Student: The target is a tRNA(Ile)-lysidine/2-thiocytidine synthase N-terminal domain-containing protein from Phytoplasma.

Target sequence: MFLLSLAMSLKKEYKYILSISGGVDSMTLLDYLYSRKFQIIVVHFNHLKRESSYQDKVLVNEYCQSRKIPFYYFELNLENKNFQNQASLSRKLYLQKIAVQYKTRYIMTAHHLNEGAKEA

Starting antibody Fv: VH: QVQLQESGPGLVKPSQTLSLTCSFSGFSLSSSRAVVGWIRQPSGKGLEWLAHIYSFNFAYYNPSLKSRLTISKDTSKNQVSLKITSVTAADTAVYFCARIRYRSYSMPSWGQGTLVTVSS VL: DIQMTQSTSSLSASVGDRVTITCRASQSVDKELNWYQQKPGKAVKLLIYWASNLQSGVPSRFSGSGSGTDYTLTISSLQQEDFATYFCQQTYKIPFTFGQGTKLEIK

The predicted pose of the binder on its target:
């Protein structure tokens, strides 16, 4: 339901930057928009957390390469960021750089009923 | 209670295509977390992971066999299929399907296996 | 590919024994390691996932430990039904690979 409502508000002529974590909801969003033939650029941030971080990159990368979707990967070193709030700022700056490159301002992330659970 | 059952041809001639079907119950591929895969075991040998498929439209294949493998799903029938082209005697094995957890990629539920013999 | 080595192919033990089965990876798998039990004529059974997490319904005499390249499965007090073949599996990188197995036999 949410994905169908989202797709009805999007336009095929626009390019959309998707922040994709490799989790189930983010991959579902990615696949839904791709199969609906929207123009997509994928960005994956690795926060260098525990196990799975490598597998998340591999999954998102292989999905994108097999479909010729532009893919960008950034590592965020939380220990060297000024504070955890600065990780959010760093992601925003990387996304803005990609947005300039592709001449778009449309940036999306996967959405849950509990938006507060999605954070960096 | 999750149950999986393999069905296959029993005997296949060299150069033909081997087709296998996994029928399962107790879970659905419409669940975004569902993953189903195929593993084989040649007589007296170890286990070999072949492929798995997600609820979203993506699959992984063992690189050593990728050119010969096709995994597909029929969500409405709770079935996953595997095809192996151009079979040889080296493809003689017991073939298992299994439910695979998203994230850990552990396999908590396996079918009993079906023997496929490649022989003239 | 990550090679998984179980250095012991066969192990003899008696009911009540403490048994340890080892598994070594050719590179670190960051605890992305599972253990399975296989008996003839029965479905393969998951015992341990993520190196040390006990699968639901598996008796508490089974435990797993390890990190990096070296992992162990321990059965604290062997029971008659535990005689089987045990496999480790890494899920850190595709292709997911299994050890060759360790057969646990009655002494």
């Amino acid at each position: 339901m949410f994905l169908l409502s989202l797709a009805m508000s999007l336009k095929k002529e626009y390019k959309y930057i998707l922040s994709i974590s490799g989790g189930v909801d983010s991959m579902t969003l990615l696949d839904y928009l791709y199969s609906r033939k929207f123009q997509i650029i994928v960005v994956h941030f690795n926060h260098l957390k525990r196990e799975s971080s490598y597998q998340d990159k591999v999954l998102v990368n292989e999905y994108c390469q097999s479909r010729k979707i532009p893919f960008y990967y950034f590592e965020l070193n939380l220990e060297n960021k000024n504070f955890q709030n600065q990780a959010s700022l760093s992601r925003k700056l990387y996304l803005q750089k990609i947005a300039v490159q592709y001449k778009t301002r449309y940036i999306m992330t996967a959405h849950h009923l509990n938006e507060g659970a999605k954070e960096a | 209670q999750v149950q999986l059952q393999e069905s296959g041809p029993g005997l296949v001639k060299p150069s033909q295509t081997l087709s296998l079907t996994c029928s399962f119950s107790g879970f659905s591929l419409s669940s975004s977390r569902a993953v189903v895969g195929w593993i084989r075991q040649p007589s007296g040998k170890g286990l070999e992971w072949l492929a798995h498929i997600y609820s979203f439209n993506f699959a992984y294949y063992n690189p050593s066999l990728k050119s010969r493998l096709t995994i597909s799903k029929d969500t409405s029938k709770n079935q996953v299929s595997l095809k192996i082209t151009s079979v040889t005697a080296a493809d003689t094995a017991v073939y298992f399907c299994a439910r695979i957890r998203y994230r850990s990629y552990s396999m908590p539920s396996w079918g009993q296996g079906t023997l496929v013999t490649v022989s003239s | 590919d990550i090679q998984m080595t179980q250095s012991t192919s066969s192990l003899s033990a008696s009911v009540g024994d403490r048994v340890t089965i080892t598994c070594r990876a050719s590179q670190s798998v960051d605890k992305e390691l599972n253990w399975y039990q296989q008996k003839p004529g029965k479905a393969v059974k998951l015992l341990i996932y993520w190196a040390s997490n006990l699968q639901s319904g598996v008796p508490s005499r089974f435990s797993g430990s390890g990190s990096g390249t070296d992992y162990t499965l321990t059965i604290s007090s062997l029971q008659q039904e535990d005689f089987a073949t045990y496999f480790c599996q890494q899920t850190y990188k595709i292709p997911f690979t299994f050890g060759q197995g360790t057969k646990l036999e009655i002494k």

Tutor: All structures and binding changes here are computed predictions, not measurements.

Student: I'll number each chain sequentially, marking heavy and light residues H: and L: and leaving target residues unprefixed. What happens with Y to V at position H:54, E to D at L:32 and Y to F at L:92?

Tutor: Initially H:Y54 rests against target L59, L:E32 hydrogen-bonds to the S52 backbone, and L:Y92 lies against target Y54. Predicted binding is far weaker, so the starting design remains the parent, the one we build on. The variant cannot be placed reliably, leaving the culprit unclear.

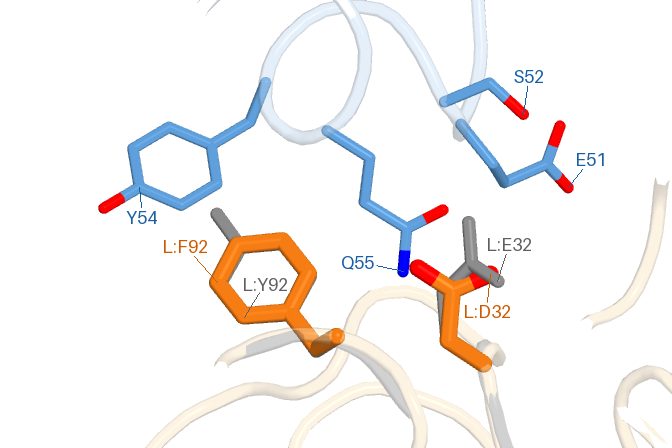
E to D at L:32 and Y to F at L:92, overlaid on the parent's pose near S52 and Y54, with old side chains gray, new ones orange and target residues blue. Only one of the repeated predictions is pictured each time, with dashes for its possible hydrogen bonds; the description keeps to bonds found in a majority of the models.

Student: What about P to V at position H:108, D to S at L:30 and E to D at L:32?

Tutor: H:P108 has no lasting target contact, L:D30 grazes E51, and L:E32 bonds to the S52 backbone. Predicted affinity rises, making this the parent. L:S30 settles against E51, while L:D32 only brushes S52. Removing a negative charge beside E51 may help, though no mutation is isolated.

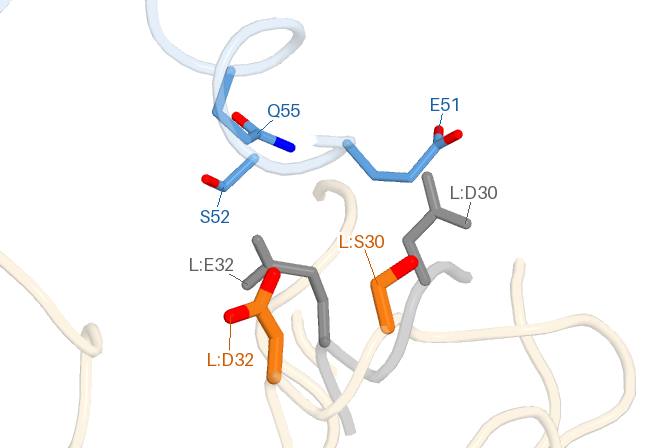
D to S at L:30 and E to D at L:32, near E51 and S52.

Student: And R to W at position H:33, Y to N at H:54 and F to L at H:58?

Tutor: H:R33 touches V24 and forms a salt bridge with D25, H:Y54 meets L59, and H:F58 covers L59, E62 and Y63. Predicted affinity falls sharply, with no trustworthy pose. Stripping two rings from around the hydrophobic L59 could be costly, as could losing the salt bridge.

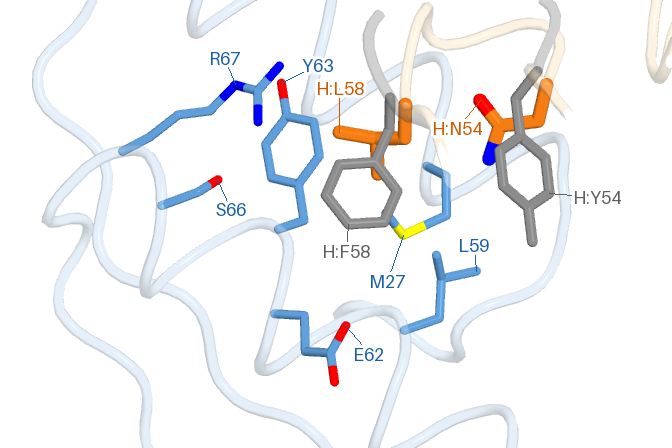
F to L at H:58 and Y to N at H:54, overlaid on the parent's pose near L59, E62 and Y63.

Student: How about Y to L at position H:54, Y to N at L:92 and I to V at L:94?

Tutor: H:Y54 leans on L59, L:Y92 hydrogen-bonds to E51 and makes a backbone hydrogen bond with Q55, and L:I94 skims Q55. This step is expected to hurt badly. No reliable pose emerges, but perhaps hydrophobicity alone cannot replace the H:54 ring.

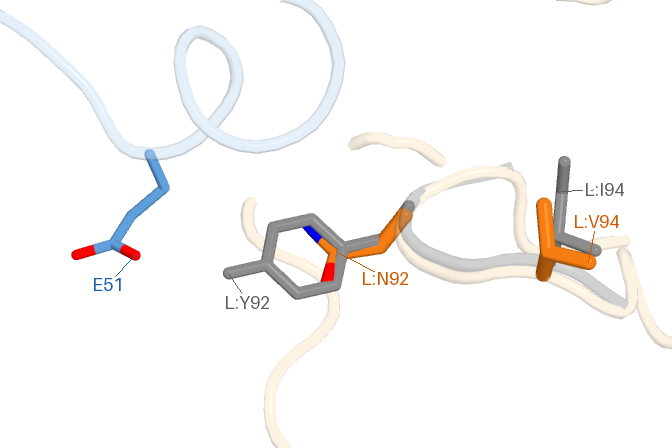
Y to N at L:92 and I to V at L:94, overlaid on the parent's pose near E51.

Student: What comes of N to Q at position H:57, Y to L at H:102 and Y to K at L:92?

Tutor: H:N57 makes backbone hydrogen bonds with D31 and R67, and its side chain bonds to D31. H:Y102 bonds to the G22 backbone and covers G23 and V24, while L:Y92 engages E51 and Q55. Predicted binding is much weaker, and the placement uncertain. Disturbing three patches together may be too much.

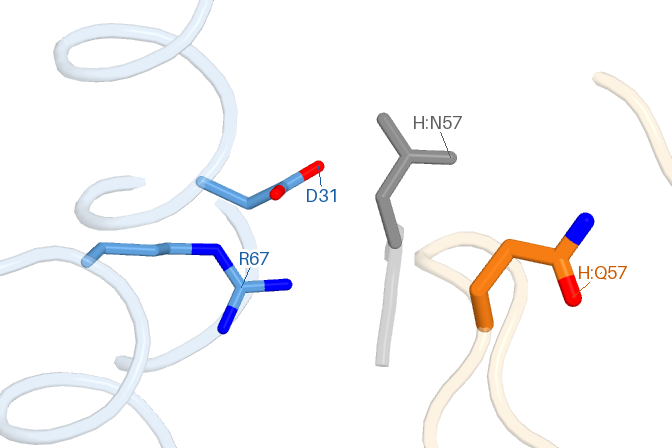
N to Q at H:57, near D31 and R67.

Student: And F to Y at position H:58 with Y to R at H:60?

Tutor: Both rings contact L59 and E62; H:F58 also reaches Y63, and H:Y60 bonds to the L59 backbone. The pair is expected to help and is carried forward. H:Y58 keeps its packing, reaches R67 and hydrogen-bonds to E62, while H:R60 forms a salt bridge with E62. Complementing that acid plausibly outweighs losing the H:F56 contact with L59 and the H:N57 side-chain bond to D31.

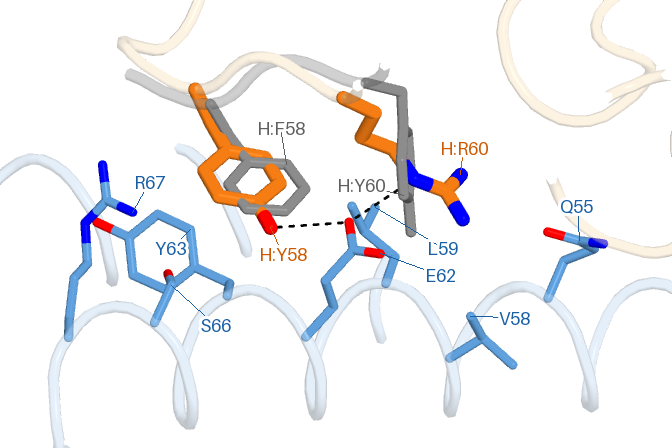
F to Y at H:58 and Y to R at H:60, near L59, E62 and R67.

Student: What about Y to Q at position H:105 and Y to L at L:92?

Tutor: H:Y105 grazes Q55 and L59. L:Y92 now lies against target Y54, retaining its backbone bond with Q55. Predicted affinity is about level, so the parent stays. H:Q105 hydrogen-bonds to Q55, which L:L92 merely brushes. A gain may offset a loss, or neither may matter much.

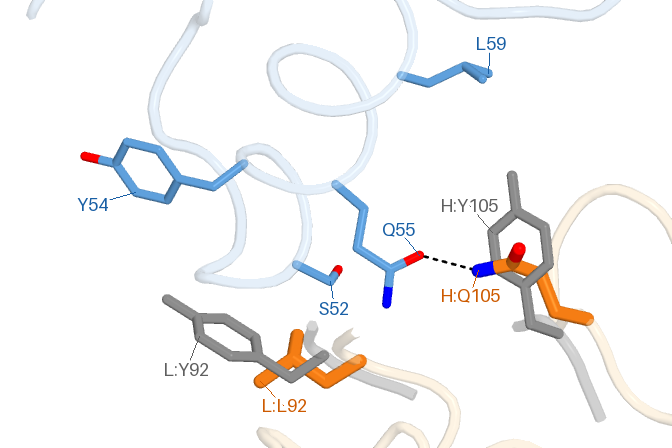
Y to L at L:92 and Y to Q at H:105, near Y54 and Q55.

Student: And S to G at position L:30 with Y to F at L:92?

Tutor: L:S30 contacts E51, and L:Y92 meets target Y54 and Q55. Predicted binding is essentially unchanged, and neither mutation is kept. L:G30 hardly reaches E51, but L:F92 preserves the tyrosine's contacts, suggesting its hydroxyl is dispensable.

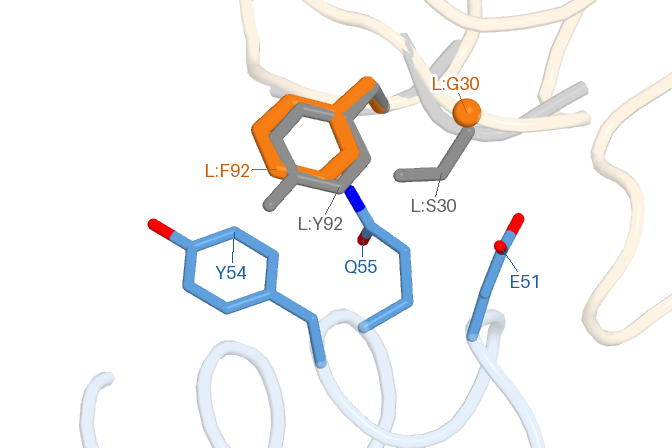
Y to F at L:92 and S to G at L:30, near E51, Y54 and Q55.

Student: What follows from F to N at position H:56, R to Y at H:60 and Y to Q at L:92?

Tutor: H:F56 sits against M27 and D31, H:R60 pairs with E62, and L:Y92 meets target Y54 and Q55. Predicted affinity falls steeply, without a dependable pose. Earlier parents accommodate H:Y60, so suspicion rests more on exchanging the two rings for polar amides.

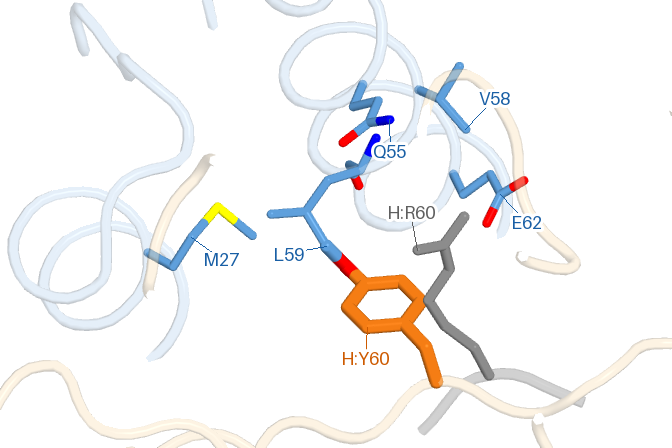
R to Y at H:60, near L59 and E62.

Student: How about Y to S at position H:58 and S to F at H:104?

Tutor: H:Y58 spans L59, E62, Y63 and R67, whereas H:S104 has no consistent target partner. Predicted binding is weaker. H:S58 only skims Y63 and R67, H:F104 gains no stable contact, and H:N57 loses its backbone bond with D31. Serine is probably too small to cover this helical surface.

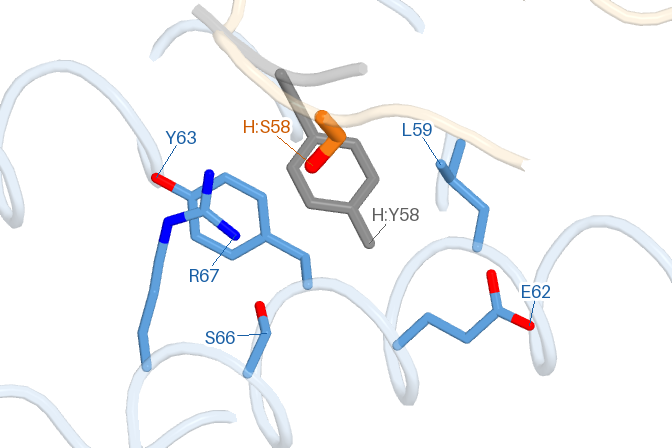
Y to S at H:58, near L59, E62 and Y63.

Student: And Y to F at position H:58, M to F at H:107 and D to N at L:32?

Tutor: H:Y58 covers that same surface and bonds to E62, H:M107 lacks lasting target contact, and L:D32 grazes E51 and Q55. Predicted binding is stronger, and this becomes the parent. H:F58 still covers L59, E62 and Y63 without the hydrogen bond, and H:F107 stays unengaged. L:N32 nestles against E51 and bonds to its backbone. Elsewhere, L:W50 gains contact with E51, H:R103 with S52 and L:K93 with target Y54, while L:S30 and L:T91 lose interactions. Neutralizing L:32 may let the acidic loop approach, though the credit cannot be separated.

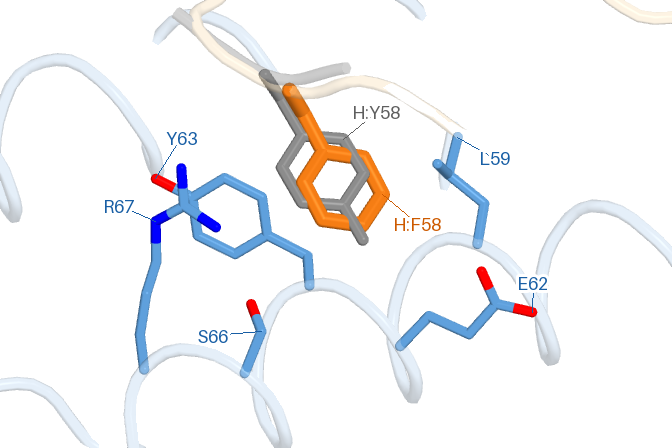
Y to F at H:58, near L59, E62 and Y63.

Student: What of F to Y at position H:58, R to H at H:60 and R to Y at H:99?

Tutor: H:F58 covers L59, E62 and Y63, H:R60 pairs with E62 and now bonds to Q55, and H:R99 has no regular target partner. These mutations are expected to hurt. H:Y58 packs similarly and H:Y99 remains unengaged, but H:H60 offers only a hydrogen bond to E62. Histidine, being mostly neutral, probably substitutes poorly for arginine.

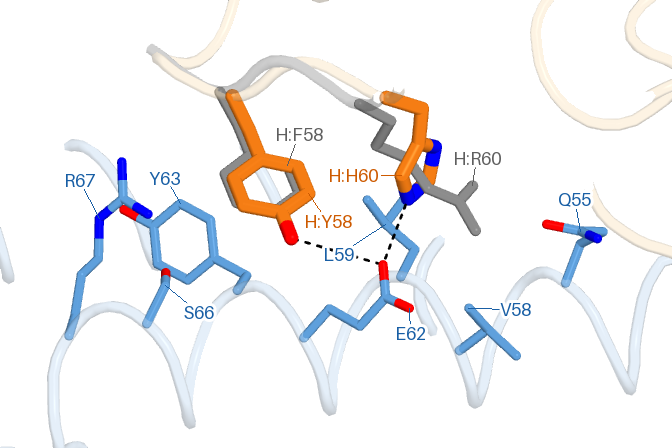
F to Y at H:58 and R to H at H:60, near Q55 and E62.

Student: And Y to I at position H:54, R to S at H:60 and S to H at L:30?

Tutor: H:Y54 rests on L59, H:R60 holds Q55 and E62, and L:S30 brushes E51. Predicted binding is far weaker, with no credible placement. Serine cannot form the salt bridge, and every replacement of H:Y54 so far accompanies a large loss, so both are suspects.

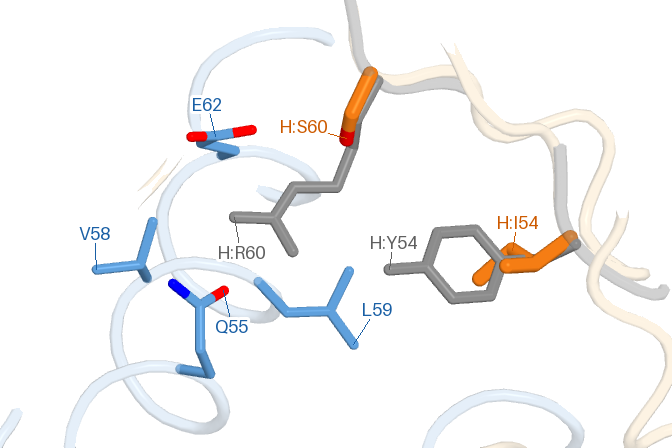
R to S at H:60 and Y to I at H:54, overlaid on the parent's pose near L59 and E62.

Student: How about S to N at position H:32, F to W at H:56 and N to A at L:32?

Tutor: H:S32 skims V24, D25 and T28, H:F56 contacts M27 and D31, and L:N32 holds E51. Predicted affinity falls. H:N32 meets V24 and bonds to T28, and H:W56 keeps the same partners, but L:A32 and L:W50 both let go of E51. That loss seems the likeliest cause.

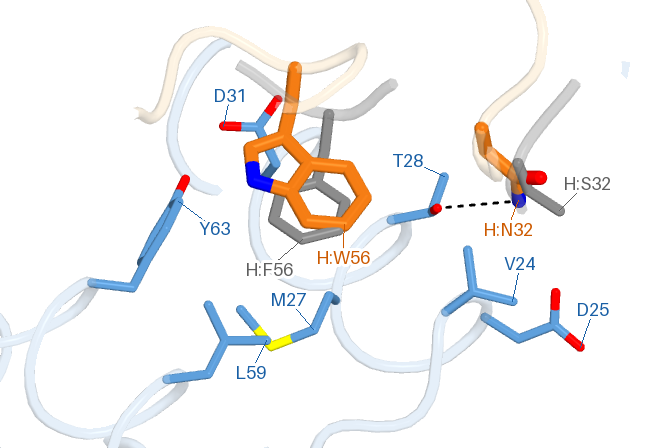
F to W at H:56 and S to N at H:32, near M27, T28 and D31.

Student: What about N to Y at position H:57 and R to T at H:103?

Tutor: H:N57 has backbone bonds with D31 and R67. H:R103 touches S52 and forms a salt bridge with D56, despite the nearby positive R50. Predicted binding weakens. H:Y57 retains the backbone bonds, but H:T103 disengages and L:W50 loses E51, pointing toward the missing arginine.

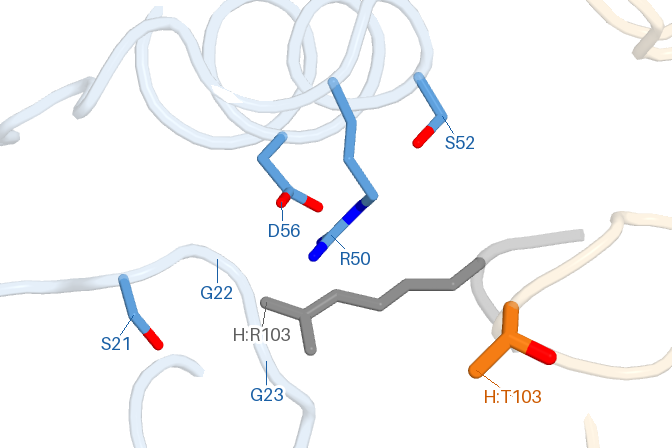
R to T at H:103, near R50, S52 and D56.

Student: And N to G at position H:57, Y to W at H:102 and F to W at L:96?

Tutor: H:N57 bonds with D31 and R67, H:Y102 bonds to G22 and covers G23, V24 and L59, and L:F96 grazes Q55. This is expected to hurt greatly. H:G57 loses its contacts, H:W102 trades L59 for M27, and L:W96 still only grazes Q55. Flexible glycine may unsettle the backbone bonds that tyrosine preserves, though the bulkier H:W102 could contribute.

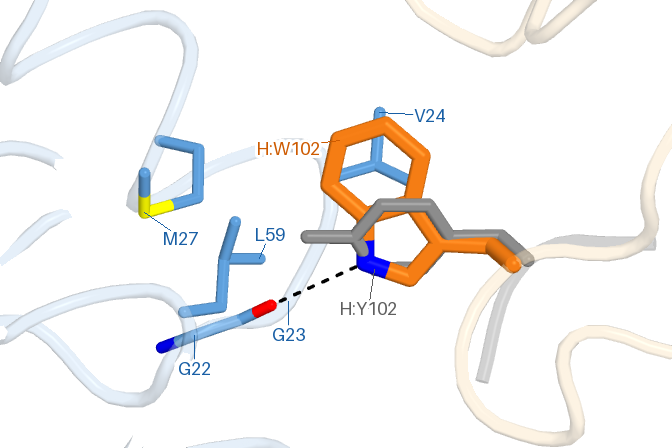
Y to W at H:102, near G22, V24, M27 and L59.

Student: Which design comes out best?

Tutor: The parent from the eleventh step, with far stronger predicted binding than the start. It carries Y to R at H:60, M to F at H:107, P to V at H:108, D to S at L:30 and E to N at L:32.

Its sequence is: VH: QVQLQESGPGLVKPSQTLSLTCSFSGFSLSSSRAVVGWIRQPSGKGLEWLAHIYSFNFARYNPSLKSRLTISKDTSKNQVSLKITSVTAADTAVYFCARIRYRSYSFVSWGQGTLVTVSS VL: DIQMTQSTSSLSASVGDRVTITCRASQSVSKNLNWYQQKPGKAVKLLIYWASNLQSGVPSRFSGSGSGTDYTLTISSLQQEDFATYFCQQTYKIPFTFGQGTKLEIK

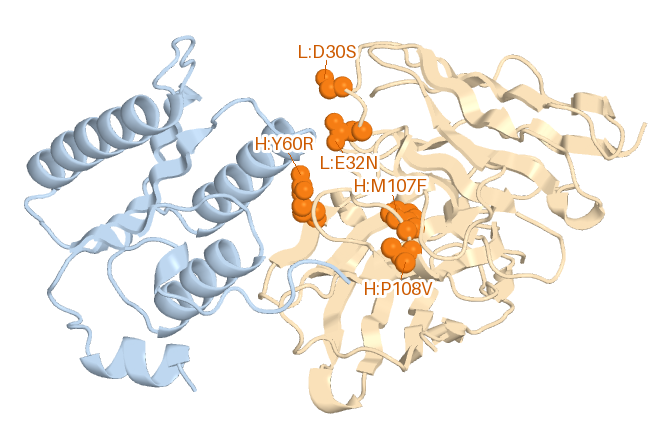
The final complex, with the target pale blue, the binder pale orange and side chains differing from the start as orange spheres.

Student: So what does this target want from a binder?

Tutor: The predictions favor aromatic rings along its helices: H:Y54 on L59, H:F56 on M27 and D31, F or Y at H:58 over L59, E62 and Y63, and H:Y102 by G22 to V24. They favor arginines at H:60 and H:103 facing E62 and D56, intact backbone bonds at H:57, and neutral polar residues near E51, especially L:N32. L:92 appears to tolerate F or L, whereas N, K and Q occur only in much poorer variants.

Since mutations always come in groups, these preferences are inferences. They argue against removing the heavy-chain rings listed here, giving up either salt bridge, putting glycine at H:57, or placing acids beside E51.